User: The target is a bacterial DUF2789 domain-containing protein.

Target sequence: MELHNHSLATLFEQLGLASSQQEIESFIHRHSNELNRASELHQADFWNVGQATFLKEAKEDDANWAEVVDQLDALLRASHH

Starting minibinder: SEAAARDAIETARINEFVLMVKLEKIAELLEDGNLEAARREIKDLKRSRERRYKTFERKVRKVLQ

In silico complex, binder last:
Amino acid sequence: MELHNHSLATLFEQLGLASSQQEIESFIHRHSNELNRASELHQADFWNVGQATFLKEAKEDDANWAEVVDQLDALLRASHH
Amino acid sequence: SEAAARDAIETARINEFVLMVKLEKIAELLEDGNLEAARREIKDLKRSRERRYKTFERKVRKVLQ
Repeated sequence: MELHNHSLATLFEQLGLASSQQEIESFIHRHSNELNRASELHQADFWNVGQATFLKEAKEDDANWAEVVDQLDALLRASHH
Repeated sequence: SEAAARDAIETARINEFVLMVKLEKIAELLEDGNLEAARREIKDLKRSRERRYKTFERKVRKVLQ
């Protein structure tokens, strides 16, 4: 049984974003705490329409991406206060 | 192998982190009285945990072989 290995890097590539470790860390730092408590990840203002659509559908339809999308969501919400 | 064990440990670390953040979101929604959103987040948490548990179990089996 082979593992589908979706990572933050492959998610960023799918979103059309720069995907090195440094670029991912910069993105998370730039946008941390921009999600309100009631909102979903795909609802954030910094996504374009295609990115938001992909993130919403990844959670609803595909277990392979859902874990990585949840990881990104958690990283963006992590408190540093 | 050491690589497989490191991967399983990292998976567990991520799983615990995601769980913590999702529980905090649920608690905040309940404090706000937003029961509909809290209910949706609980269902989402259950699905998330089921997926992550399956992934983690598979990685542990690989380590124990």

Advisor: All structures and binding effects here are computed, not measured.

User: Does the binder swap F17->W weaken or strengthen the association?

Advisor: It weakens it greatly, by prediction. F17, in the binder's first helix, rests against target A74, L75 and A78. With tryptophan, the model cannot place the binder reliably. The larger ring may not fit this nonpolar patch.

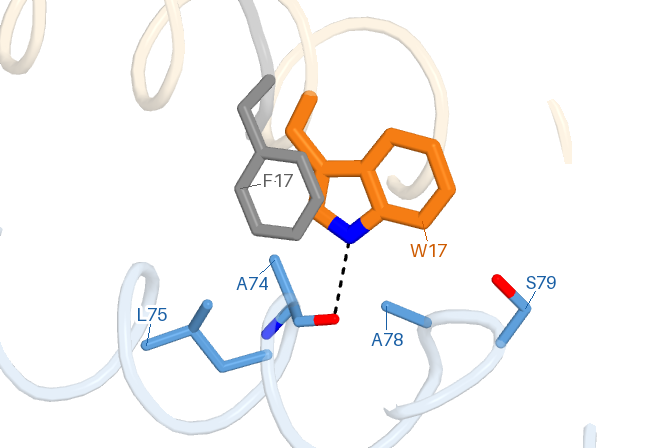
F17->W near target A74, L75 and A78, with the old side chain gray, the new one orange and target residues blue. The close-ups each come from a single predicted structure, whose polar contacts are dashed; the text follows the consensus of the predictions, so the two can differ.

User: Is binding gained or reduced with K25->L?

Advisor: Predicted binding is gained, by a wide margin. K25, in the first helix, hydrogen-bonds to the backbone of target S39 but sits near the positive target R77. Leucine lies against target R37 and R77, probably relieving repulsion while covering the arginines' hydrocarbon stems. Binder R40 also gains contacts with target A38 and E40. This becomes the best design so far.

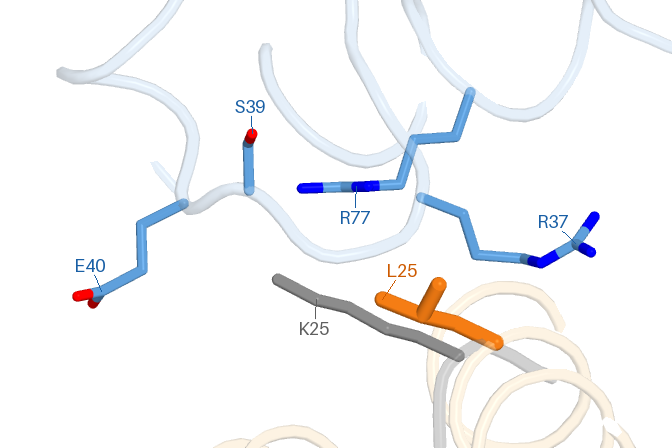
K25->L among target R37, S39, E40 and R77.

User: Does binding survive F17->Y intact?

Advisor: No, it is predicted to weaken. Tyrosine loses target A74 and only grazes L75 and A78. Its added hydroxyl may suit this nonpolar surface poorly, and F17 stays.

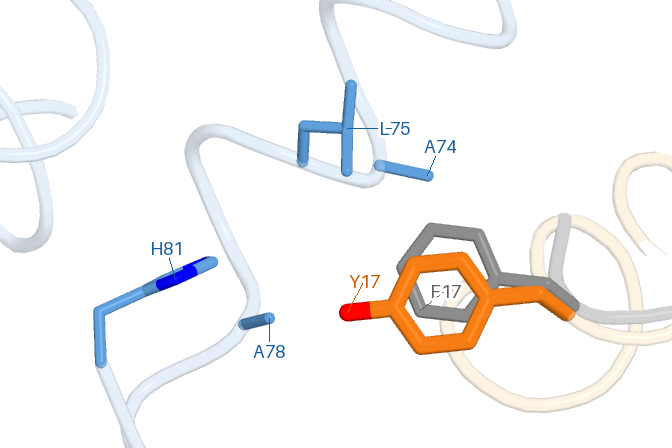
F17->Y beside target A74, L75 and A78.

User: Is the M20->R mutant a poorer binder than the best design so far?

Advisor: No, it is a better binder in the model, and R20 is kept. Neither side chain at this first-helix position holds a target contact, so the effect may be indirect. Elsewhere, binder V21 gains contact with target R77, and binder R52 and T55 with target E67.

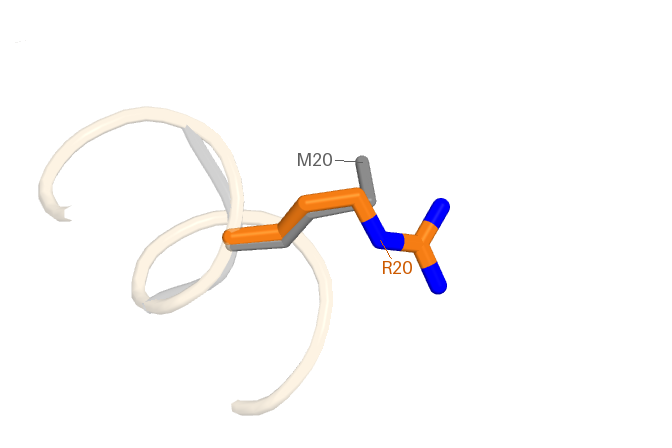
M20->R, with no target residue near enough to draw.

User: Is D7->A + E28->R + L29->F + R58->M an upgrade?

Advisor: No, a large predicted downgrade, so the set is dropped. Binder E28 and L29 both lean on target R37, and L29 also on target A38. R28 loses its contact, F29 only brushes target S39, and binder D32 loses its salt bridge to target R37. A7 gives up a faint touch on target N5, while position 58 has no lasting contact either way. Disruption around target R37 is a plausible cause, but no single swap can be blamed.

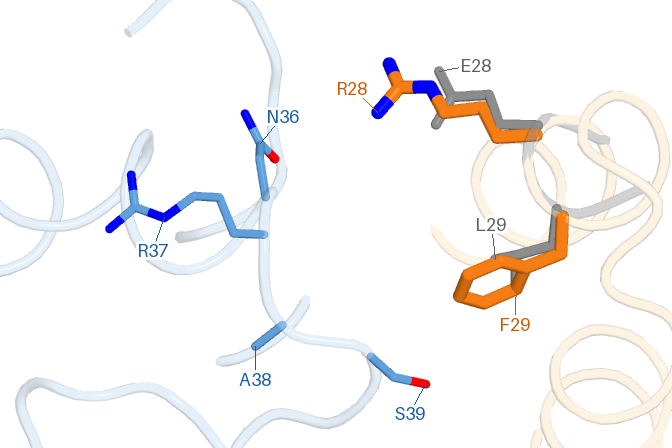
L29->F and E28->R near target R37, A38 and S39.

User: In which direction does E28->A shift affinity?

Advisor: Neither; computed affinity is about unchanged. Alanine still meets target R37, suggesting that this contact needs no acid. E28 stays.

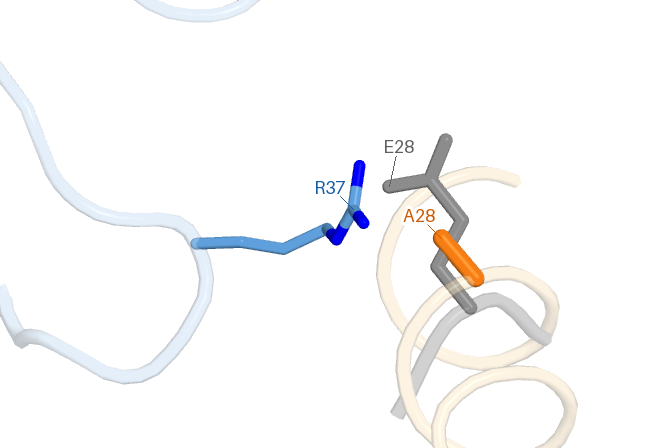
E28->A beside target R37.

User: Does R51->K weaken or strengthen the association?

Advisor: It is predicted to do neither. R51, in the second helix, forms a salt bridge with target D62 and touches target A66 and E67. Lysine keeps only the E67 contact, while binder K22 gains a salt bridge to target D70. The swap is not kept.

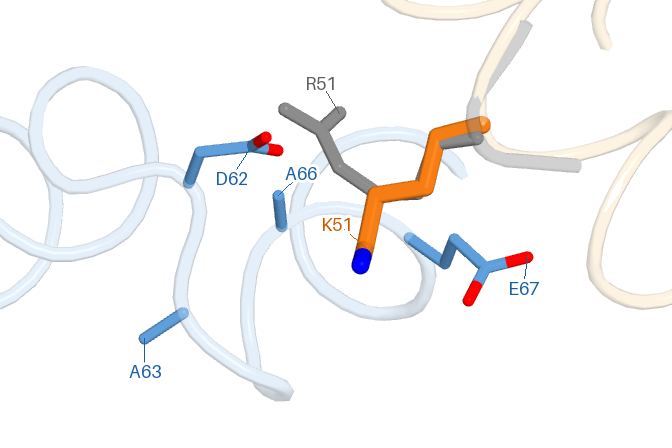
R51->K near target D62, A66 and E67.

User: Is binding gained or reduced with E28->D + L45->Y + E50->K + K62->L?

Advisor: Gained, according to the model, and all four carry forward. D28 stays against target R37 and adds a salt bridge to it. In the second helix, positions 45 and 50 have no stable target contact before or after, and L62 drops a glancing one with target E2. Binder K22 also pairs with target D70. The gain cannot be assigned to any one swap.

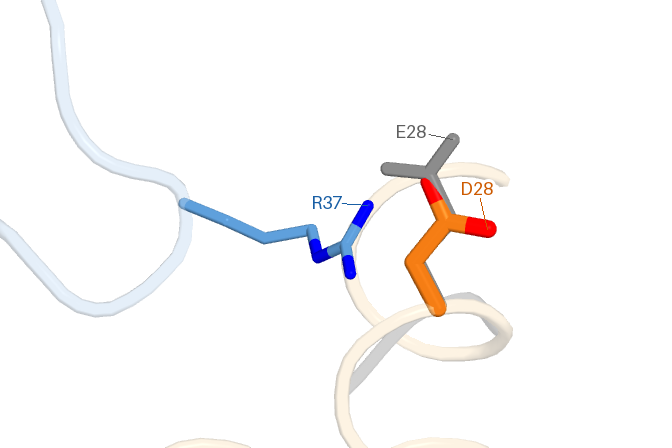
E28->D beside target R37.

User: Does binding survive K22->E intact?

Advisor: Yes, predicted binding is intact. K22, in the first helix, pairs with target D70 but lies near the positive target K59. Glutamate loses that salt bridge and sits near D70's like charge, and binder S48 loses its hydrogen bond there. Relief from target K59 may offset these costs. K22 stays.

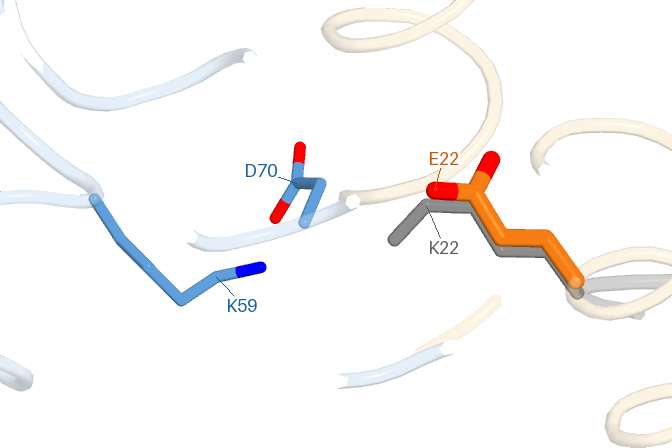
K22->E near target K59 and D70.

User: Is the L62->E mutant a poorer binder than the best design so far?

Advisor: No, it is modelled as equivalent. Neither residue engages the target from this end of the second helix, and L62 remains.

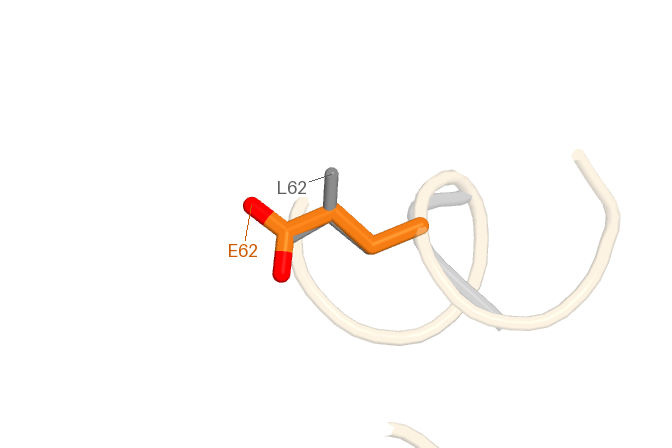
L62->E, with no target residue within drawing range.

User: Is T55->S an upgrade?

Advisor: No, more of a predicted sidegrade, so T55 stays. This second-helix threonine nestles against target E67 and hydrogen-bonds to it, whereas serine hardly reaches it. A new salt bridge from binder R51 to target D70 may compensate.

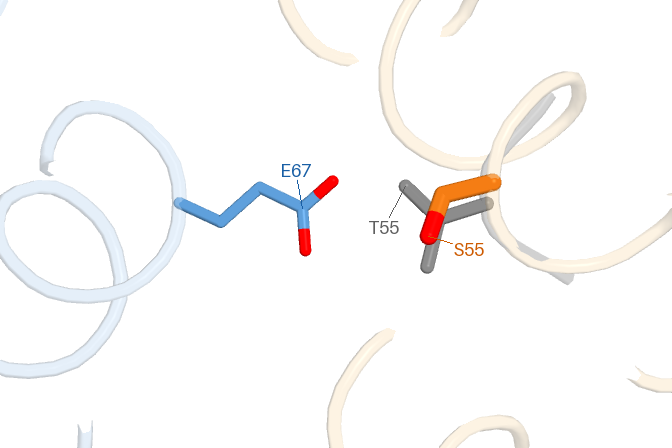
T55->S beside target E67.

User: Which way does R47->D shift affinity?

Advisor: Neither way; affinity is expected to hold. R47, in the second helix, sits near the like charge of target K59, while aspartate finds no steady partner. That repulsion seems to cost little, and R47 stays.

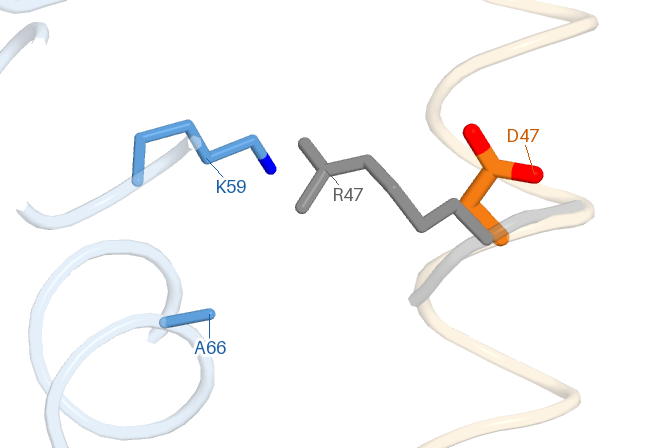
R47->D near target K59 and A66.

User: Does E31->R + E41->Q + Y53->A + L62->A weaken or strengthen the association?

Advisor: It does neither in the model. Binder Q41 turns a faint contact with target E40 into a hydrogen bond, while binder R40 stops resting on that residue. The other three positions make no lasting target contact in either form. None is kept.

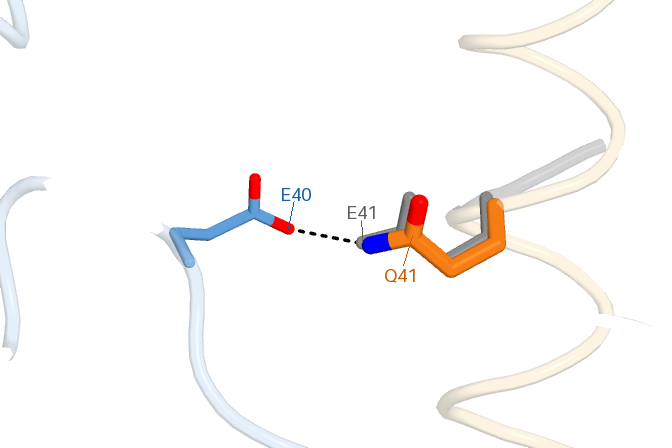
E41->Q beside target E40.

User: Is binding gained or reduced with R47->W?

Advisor: Neither; predicted binding is unchanged. Tryptophan removes the positive charge near target K59, but its ring finds nothing on the target to settle against. R47 remains.

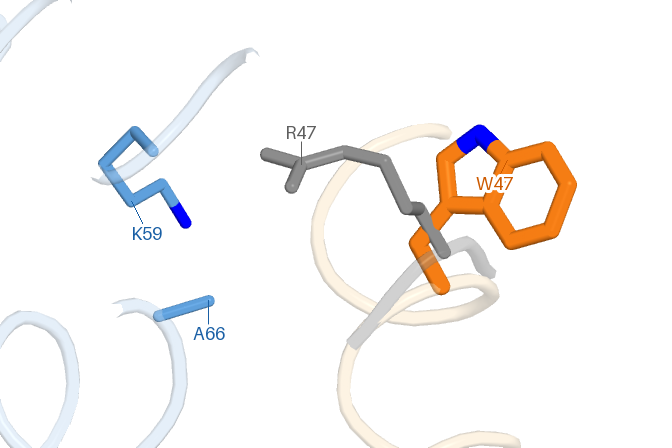
R47->W near target K59 and A66.

User: Does binding survive D32->W intact?

Advisor: Yes, it is computed to stay intact. This first-helix position trades a salt bridge with target R37 for packing against target R37 and A38, apparently an even exchange. D32 stays.

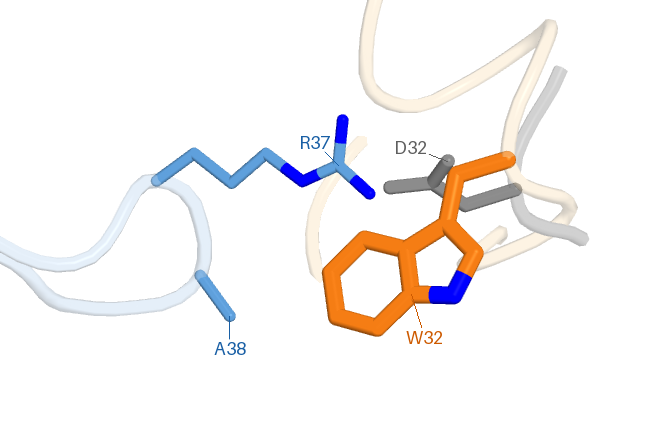
D32->W beside target R37 and A38.

User: Is the D28->Q mutant a poorer binder than the best design so far?

Advisor: No, an equivalent one by prediction. Glutamine still lies against target R37 without the salt bridge, so that charge pair looks dispensable. D28 is retained.

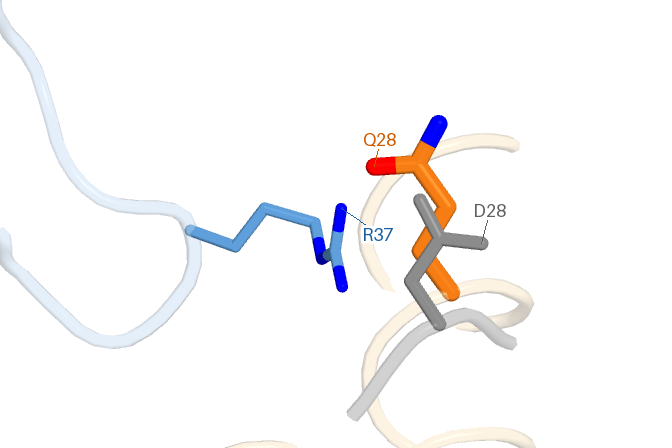
D28->Q beside target R37.

User: Is V21->R + D28->S + L29->F + R40->Y an upgrade?

Advisor: No, a steep predicted downgrade, and none carries forward. Binder R21 keeps valine's contact with target A74, adding target A78 and a hydrogen bond to the backbone of target R77. But S28 and F29 now only skim target R37, and F29 loses target A38. Y40 hydrogen-bonds to target E40 instead of the A38 backbone. A looser hold on this target loop may be responsible, though the swaps are not tested separately.

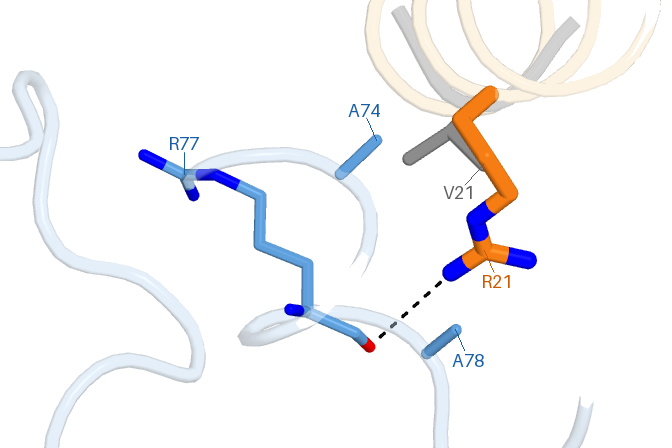
V21->R near target A74, R77 and A78.

User: In which direction does V21->F shift affinity?

Advisor: Downward; predicted affinity drops. V21, in the first helix, touches target A74, and phenylalanine also reaches target R77 and A78. However, binder L25 loses its packing against target R77, as do binder D28 and L29 against target R37. The ring may wedge the helix away, and V21 stays.

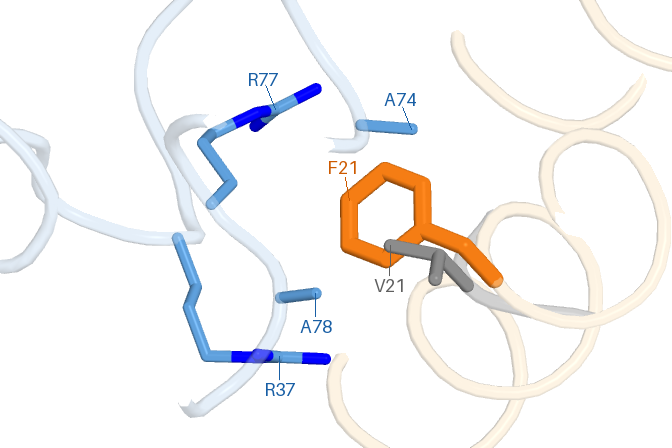
V21->F among target R37, A74, R77 and A78.

User: Does I14->L weaken or strengthen the association?

Advisor: Neither, in the prediction. Both side chains rest on target Q71 from the first helix, so their different branching seems unimportant. I14 stays.

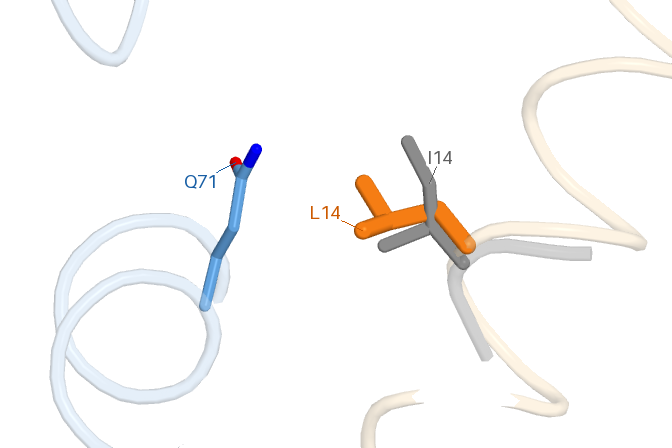
I14->L beside target Q71.

User: Which design is best overall, and what does this target want?

Advisor: The best carries M20->R + K25->L + E28->D + L45->Y + E50->K + K62->L. It is predicted to bind far better than the start, with a confidently modelled interface.

Final sequence: SEAAARDAIETARINEFVLRVKLELIADLLEDGNLEAARREIKDYKRSRKRRYKTFERKVRLVLQ

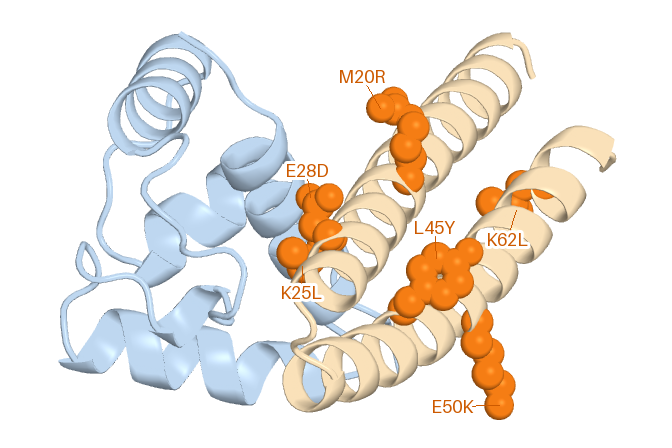
The final complex, with the target pale blue, the binder pale orange and side chains that differ from the start as orange spheres.

The predictions favor a nonpolar face on the binder's first helix: phenylalanine at 17 against target A74, L75 and A78, compact valine at 21 against target A74, leucine at 25 against target R37 and R77, and leucine at 29 against target R37 and A38. Isoleucine or leucine serves at 14. Arginine at 20 is also favored, though it makes no steady contact.

The polar contacts look more forgiving. Binder positions 28 and 32 accept varied side chains that keep touching target R37. The second helix meets target K59, E67 and D70 through binder D44, S48, R51, R52 and T55, and tolerates conservative swaps at 51 and 55. Even charge reversal at binder 22 or 47 changes little.

The predictions argue against tyrosine or tryptophan at 17, a bulky ring at 21 and lysine at 25. They also disfavor combinations that loosen the hold on target R37 and A38; both such sets include L29->F, which is never tested alone.